# Mutating an antibody Fv against a CopY family regulator

The target was a bacterial CopY family transcriptional regulator.

Target sequence: MPKTDTLSRREREMMNIIFARGRATATEVMDAMDDPPTYSAVRATLRVLEQKGHLKHQHDGAKYVYLPTVNRDRVRLSALDQLLATFFDGSAANVVATLIERQKANMTDEELDRLSTLIGEARKEGR

Starting Fv, numbered sequentially along each chain: VH: QVQLQQSGTELVMPGASVKMSCKASGYSFKDGEYHWVKQRPGQGLEWIGSILLIKDKISHNEKFKGKATLTVDESSSTAYMQLSSLTSEDSAVYFCSRIDIDSDGDIYWGQGTSVTVSS VL: DIVLTQSPAILSVSPGERVSFSCRASQNIEMFLHWYQQRTNESPRLIIKYASQLASGIPSRFSGSGSGTDFTLSINSVESEDIADYYCQQLLYFPLTFGGGTKLELK

All structures and changes in binding described here were predicted by computation, and none was measured.

## Step 1: VH S103D

With VH S103D, predicted binding was weaker than for the starting design. The serine, in CDR-H3, had made no steady contact with the target, whereas the aspartate formed a backbone hydrogen bond with target R43. VL F32 also gained packing against target A44 and T45.

However, target R10 lost its salt bridge to VL E30 and its hydrogen bond to VL Y93, and the backbone hydrogen bond between VL L92 and target T38 disappeared. These losses probably outweighed the gains. The starting design remained the current lead.

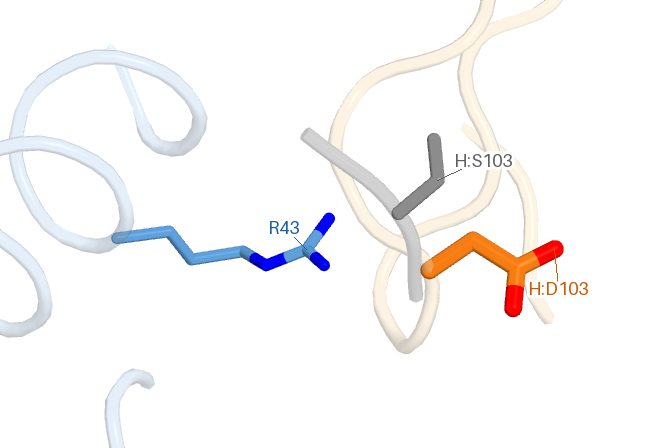
VH S103D beside target R43, with the old side chain in gray, the new one in orange and the target in blue. Each close-up shows one of several predicted models, with close polar atoms joined by dashes; only those that persist from model to model count as bonds in the text.

## Step 2: VH L52K, VL F32Y and VL L91V

The variant carrying VH L52K, VL F32Y and VL L91V was expected to be a far weaker binder. In the current lead, VH L52 lay against target Y39, VL F32 covered target A41, and VL L91 made a backbone hydrogen bond with target T38.

The variant could not be placed reliably on the target, so there were no new contacts to compare. Putting a charge and a hydroxyl into two nonpolar contacts may have been costly, but no single mutation could be blamed. All three were dropped.

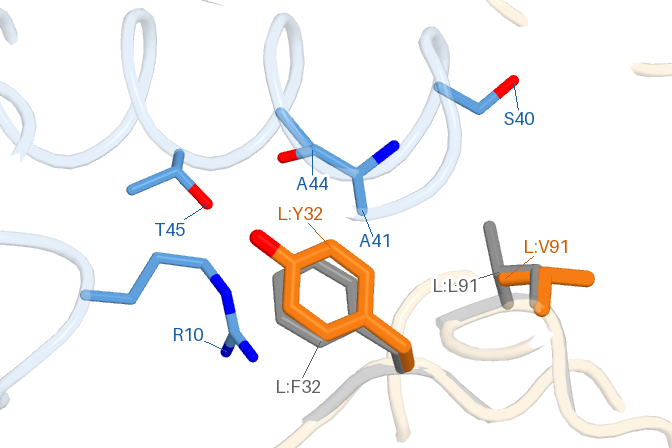
VL F32Y and L91V, with the variant laid onto the earlier pose, near target R10, S40, A41, A44 and T45.

## Step 3: VL M31R

VL M31R was predicted to be advantageous, and the variant became the current lead. The methionine, in CDR-L1, had packed against V48 on a target helix. The arginine only grazed target A44, T45 and V48, and formed no salt bridge. A charged side chain may have suited a partly exposed position better, but the contacts did not explain the gain.

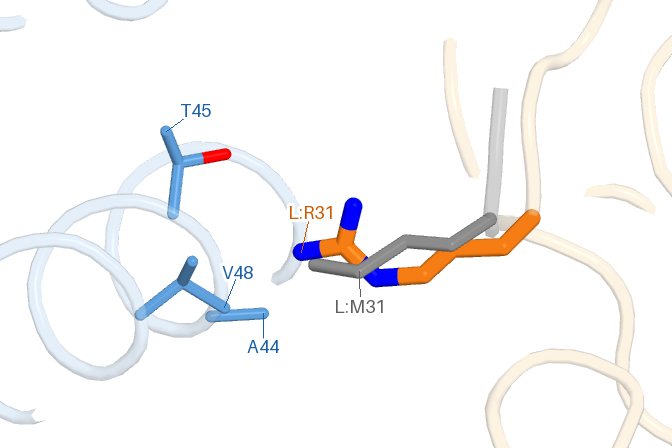
VL M31R near target A44, T45 and V48.

## Step 4: VL Q53E

Introduced alone, VL Q53E was predicted to be harmful. Neither side chain at this CDR-L2 position made steady contact with the target, so the effect appeared indirect. VL E30 exchanged its salt bridge with target R10 for a hydrogen bond and packing with target S8, while VL L91 and L92 lost their backbone hydrogen bonds to target T38. A new bond from VH E33 to the backbone of target Y39 apparently did not compensate.

As in step 1, the setback coincided with a loosened hold on target R10 and T38. The current lead was unchanged.

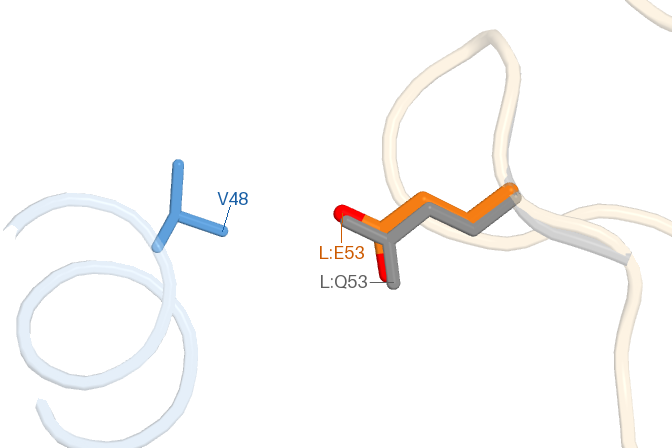
VL Q53E and target V48, with the old binder laid onto the new pose.

## Step 5: VH L52D, VH D102Y and VL Y50F

Combining VH L52D, VH D102Y and VL Y50F made predicted binding much weaker. VH D102 had only brushed target R43, whereas the tyrosine packed against target A62 and K63 and hydrogen bonded to the A62 backbone. VL F50 kept the contact with target A44.

At VH 52, however, the short, charged aspartate nearly lost touch with target Y39. Losing the leucine's packing on that ring was a plausible cause, although it was not tested separately. The set was discarded.

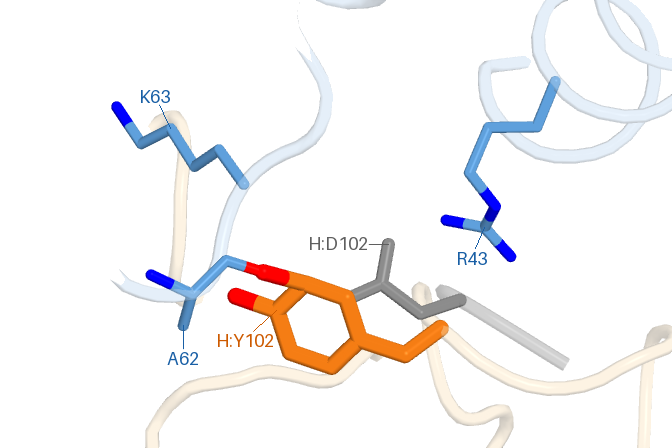
VH D102Y with target R43, A62 and K63.

## Step 6: VH I54L, VL Y50L and VL L91I

Together, VH I54L, VL Y50L and VL L91I were predicted to be damaging. VH I54, in CDR-H2, had rested on target T27, but the leucine made only a glancing contact with target K63. VL L50 still packed against target A44, and VL I91 kept the backbone bond to target T38 while reaching S40. Elsewhere, VH E33 gained a hydrogen bond to target S40, and VH D102 packed against target Y64.

Losing the T27 contact or the aromatic ring at VL 50 may have cost more than these additions returned. None of the mutations was kept.

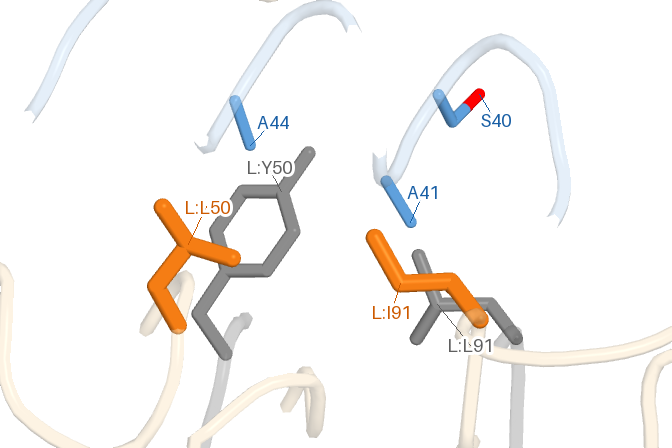
VL L91I and Y50L beside target S40, A41 and A44.

## Step 7: VH D102G and VL L91N

An Fv with VH D102G and VL L91N was expected to be a weaker binder, and it did not replace the current lead. The glycine gave up a marginal contact with target R43. The asparagine preserved the backbone hydrogen bond to target T38 and added another bond to the same residue.

An extra hydrogen bond need not help, because a polar group must shed water to make it. That penalty, or greater flexibility in CDR-H3 from the glycine, could have accounted for the result.

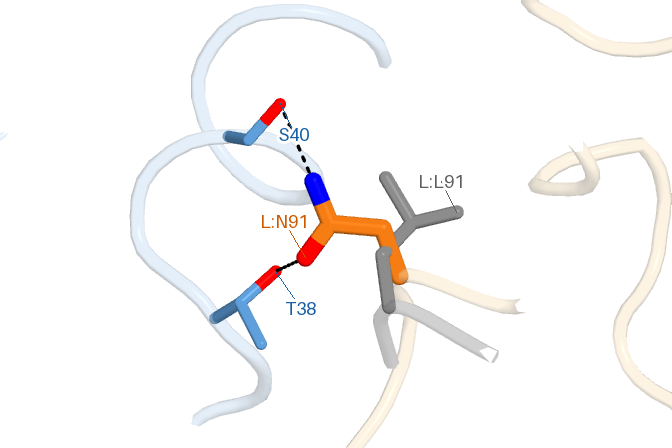
VL L91N with target T38 and S40.

## Step 8: VL Q53E, VL Y93R and VL F94Y

Predicted binding was stronger with VL Q53E, Y93R and F94Y. In CDR-L3, Y93 had hydrogen bonded to target R10 and packed against P37. The arginine instead formed a salt bridge with target D35 and hydrogen bonds to the backbones of D35 and P36, although it lay near the like charge of R10. VL Y94 retained the packing on target T38, and its hydroxyl allowed a new bond to the backbone of target Y39. VL E53 again had no steady contact.

The pose also shifted. VH D31 gained hydrogen bonds to target Y39 and A62, and VH E33 packed against Y39, while VH I101 lost its packing on that tyrosine and its backbone bond to target R43. Better polar pairing with the target loop was a likely source of the gain, but no mutation could be credited alone. All three entered the current lead.

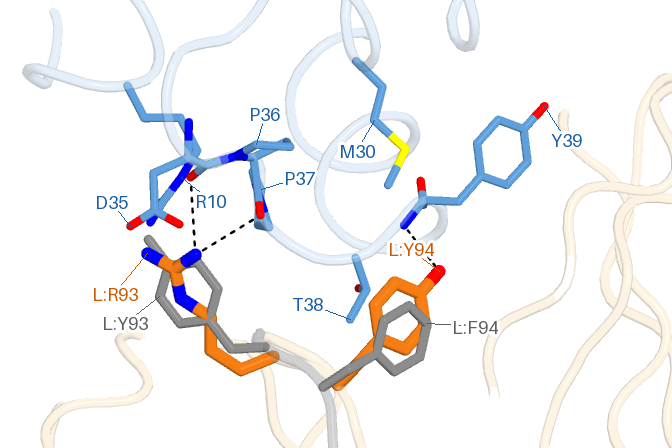
VL Y93R and F94Y near target R10 and the stretch from D35 to Y39.

## Step 9: VH L52E and VL L92A

The pair VH L52E and VL L92A was predicted to be harmful. Both positions kept their contacts: the glutamate lay against target Y39, and the alanine made the same backbone bond with target T38. VL L91 gained packing on target S40, but VH I54 lost contact with target K63, and VL R93 lost its bond to the backbone of target P36.

These indirect losses may have mattered, as may placing a charge against an aromatic ring. The current lead stood.

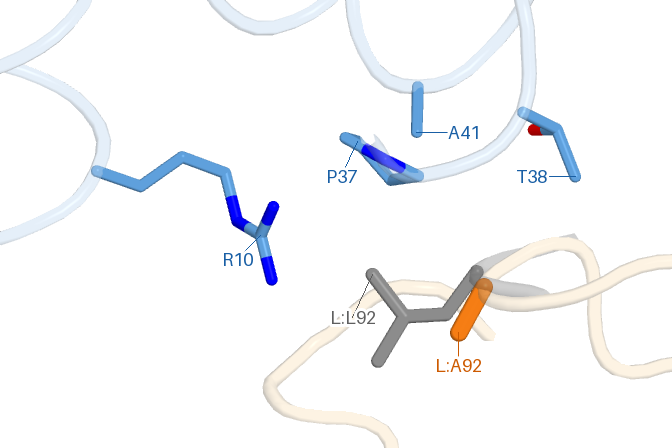
VL L92A among target R10, P37, T38 and A41.

## Step 10: VL Y50F

On its own, VL Y50F was predicted to be harmless, leaving binding about the same. Either ring packed against target A44, so the hydroxyl appeared dispensable, although VH E33 lost its hydrogen bond to target S40. This suggested that the VH mutations had caused the large setback in step 5, with the caveat that the background had since changed. The current lead kept its tyrosine.

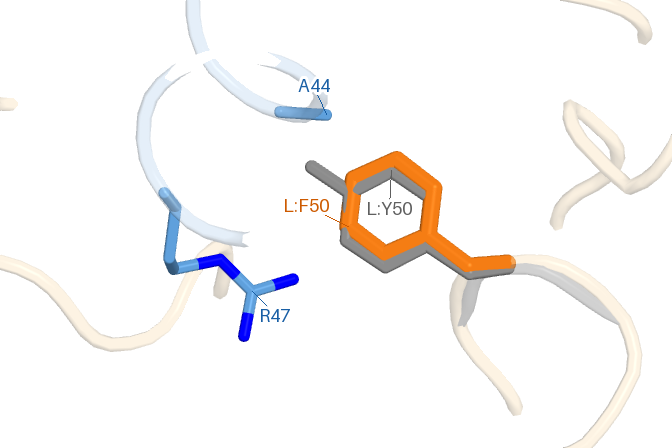
VL Y50F beside target A44 and R47.

## Step 11: VH I101R and VL L91F

With VH I101R and VL L91F, the Fv was expected to be a stronger binder. VH I101 had packed against target R43 and Y64. The longer arginine kept the Y64 contact and hydrogen bonded to target Y66, despite sitting near the positive R43. VL F91 preserved the backbone bond to target T38 and spread its ring across target S40, A41 and A44, small helix residues that plausibly left room for it.

VH E33 and VL Y50 also gained packing on target S40 and V48, respectively, while VH D102 lost a hydrogen bond to target Y64. Both mutations were carried forward, their separate contributions unresolved.

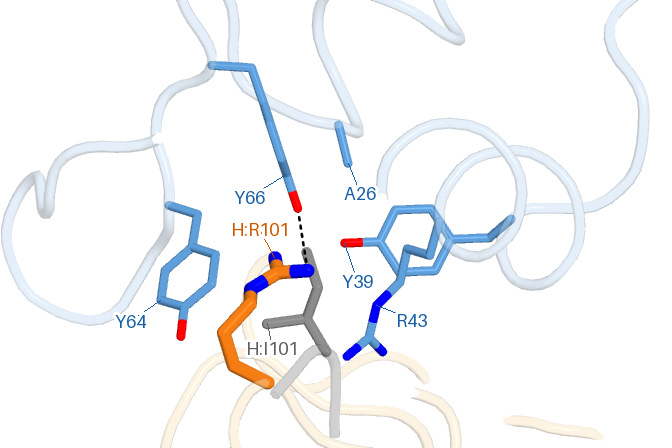
VH I101R with target Y39, R43, Y64 and Y66.

## Step 12: VL E30D, VL F32L and VL L92F

VL E30D, F32L and L92F were predicted to be severely damaging as a group. The aspartate, one methylene shorter than glutamate, lost the salt bridge with target R10 and only skimmed it and S8. VL L32 still touched target A41 but lacked the phenylalanine's packing on R10. VL F92 packed against R10 and made a backbone bond to it, in place of the bond to target T38.

Contacts changed farther away too: VH R101 left target Y66 for A62 and K63, and VL R93 lost its bond to target P36. Disruption around target R10 and T38 was again a likely explanation, and the variant was set aside.

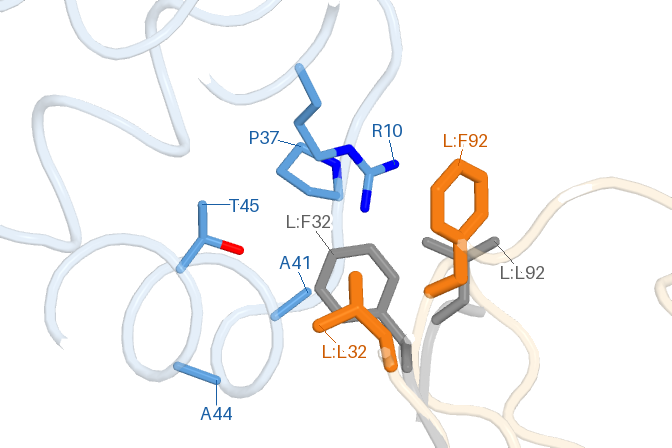
VL L92F and F32L near target R10, P37, A41, A44 and T45.

## Step 13: VL R93K

Predicted binding was essentially unchanged by VL R93K. The lysine made only faint contact with target T38, giving up the salt bridge to target D35 and the bond to the P36 backbone. It also avoided the close approach to target R10, so lost attraction and relieved repulsion may have cancelled. The arginine stayed in the current lead.

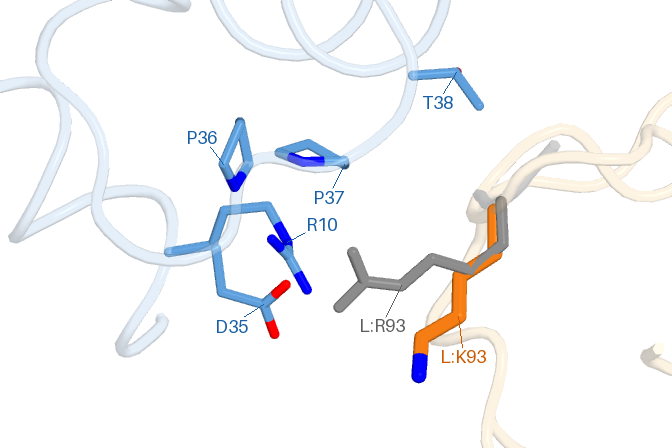
VL R93K with target R10, D35, P36, P37 and T38.

## Step 14: VH G32Q, VH R101N and VL L96F

The combination of VH G32Q, VH R101N and VL L96F was predicted to be tolerated, with no clear gain or loss. VH 32, in CDR-H1, went from a slight contact with target R43 to no steady contact. VH N101 exchanged the arginine's contacts with target Y64 and Y66 for packing and a backbone bond with R43. VL F96 lay against target T38, as the leucine had.

VH F29 now packed on target Y64, and VH D31 gained packing on target Y39 and a salt bridge with R43, while VL Y94 lost its bond to the Y39 backbone. These exchanges apparently balanced, and the current lead was retained.

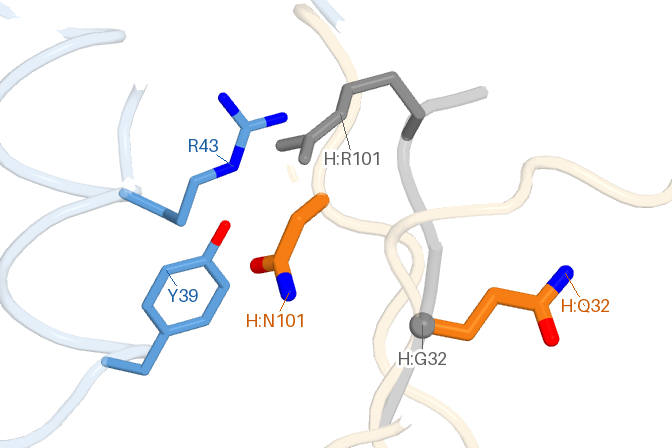
VH R101N and G32Q near target Y39 and R43, with the old binder laid onto the new pose.

## The resulting design

The best design was that of step 11, carrying VH I101R and VL M31R, Q53E, L91F, Y93R and F94Y. It was expected to be a far stronger binder than the starting Fv, and its interface was modelled with confidence. In this model VL E53, earlier without a partner, formed a salt bridge with target R47.

Final sequence: VH: QVQLQQSGTELVMPGASVKMSCKASGYSFKDGEYHWVKQRPGQGLEWIGSILLIKDKISHNEKFKGKATLTVDESSSTAYMQLSSLTSEDSAVYFCSRIDRDSDGDIYWGQGTSVTVSS VL: DIVLTQSPAILSVSPGERVSFSCRASQNIERFLHWYQQRTNESPRLIIKYASELASGIPSRFSGSGSGTDFTLSINSVESEDIADYYCQQFLRYPLTFGGGTKLELK

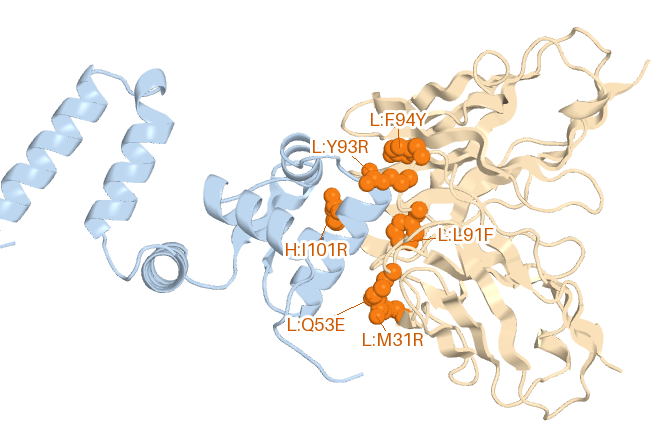
The whole complex, with the target in pale blue, the binder in pale orange and the mutated side chains as orange spheres.

## What the target wanted from a binder

The predictions most consistently favored a secure hold on target R10 and T38. In the best design, VL E30 supplied an acid long enough to reach R10, VL F32 supplied a ring against it, and the backbone at VL 91 and 92 bonded to T38. Favored combinations also placed a large aromatic side chain at VL 91, over target S40, A41 and A44, and a tyrosine at VL 94. Arginine or lysine served at VL 93, tyrosine or phenylalanine served at VL 50, and arginine was preferred to methionine at VL 31.

On the other chain, the favored arrangement put nonpolar VH L52 against target Y39, acidic VH E33 against target S40 and R43, and basic VH K55 against target D31. VH R101 reached target Y64 and Y66, although asparagine was accommodated there alongside other changes.

The predictions argued against disturbing the R10 and T38 contacts, even indirectly. They also disfavored every variant with a charge at VH 52 or with valine, isoleucine or asparagine at VL 91, though these were tried only in combinations.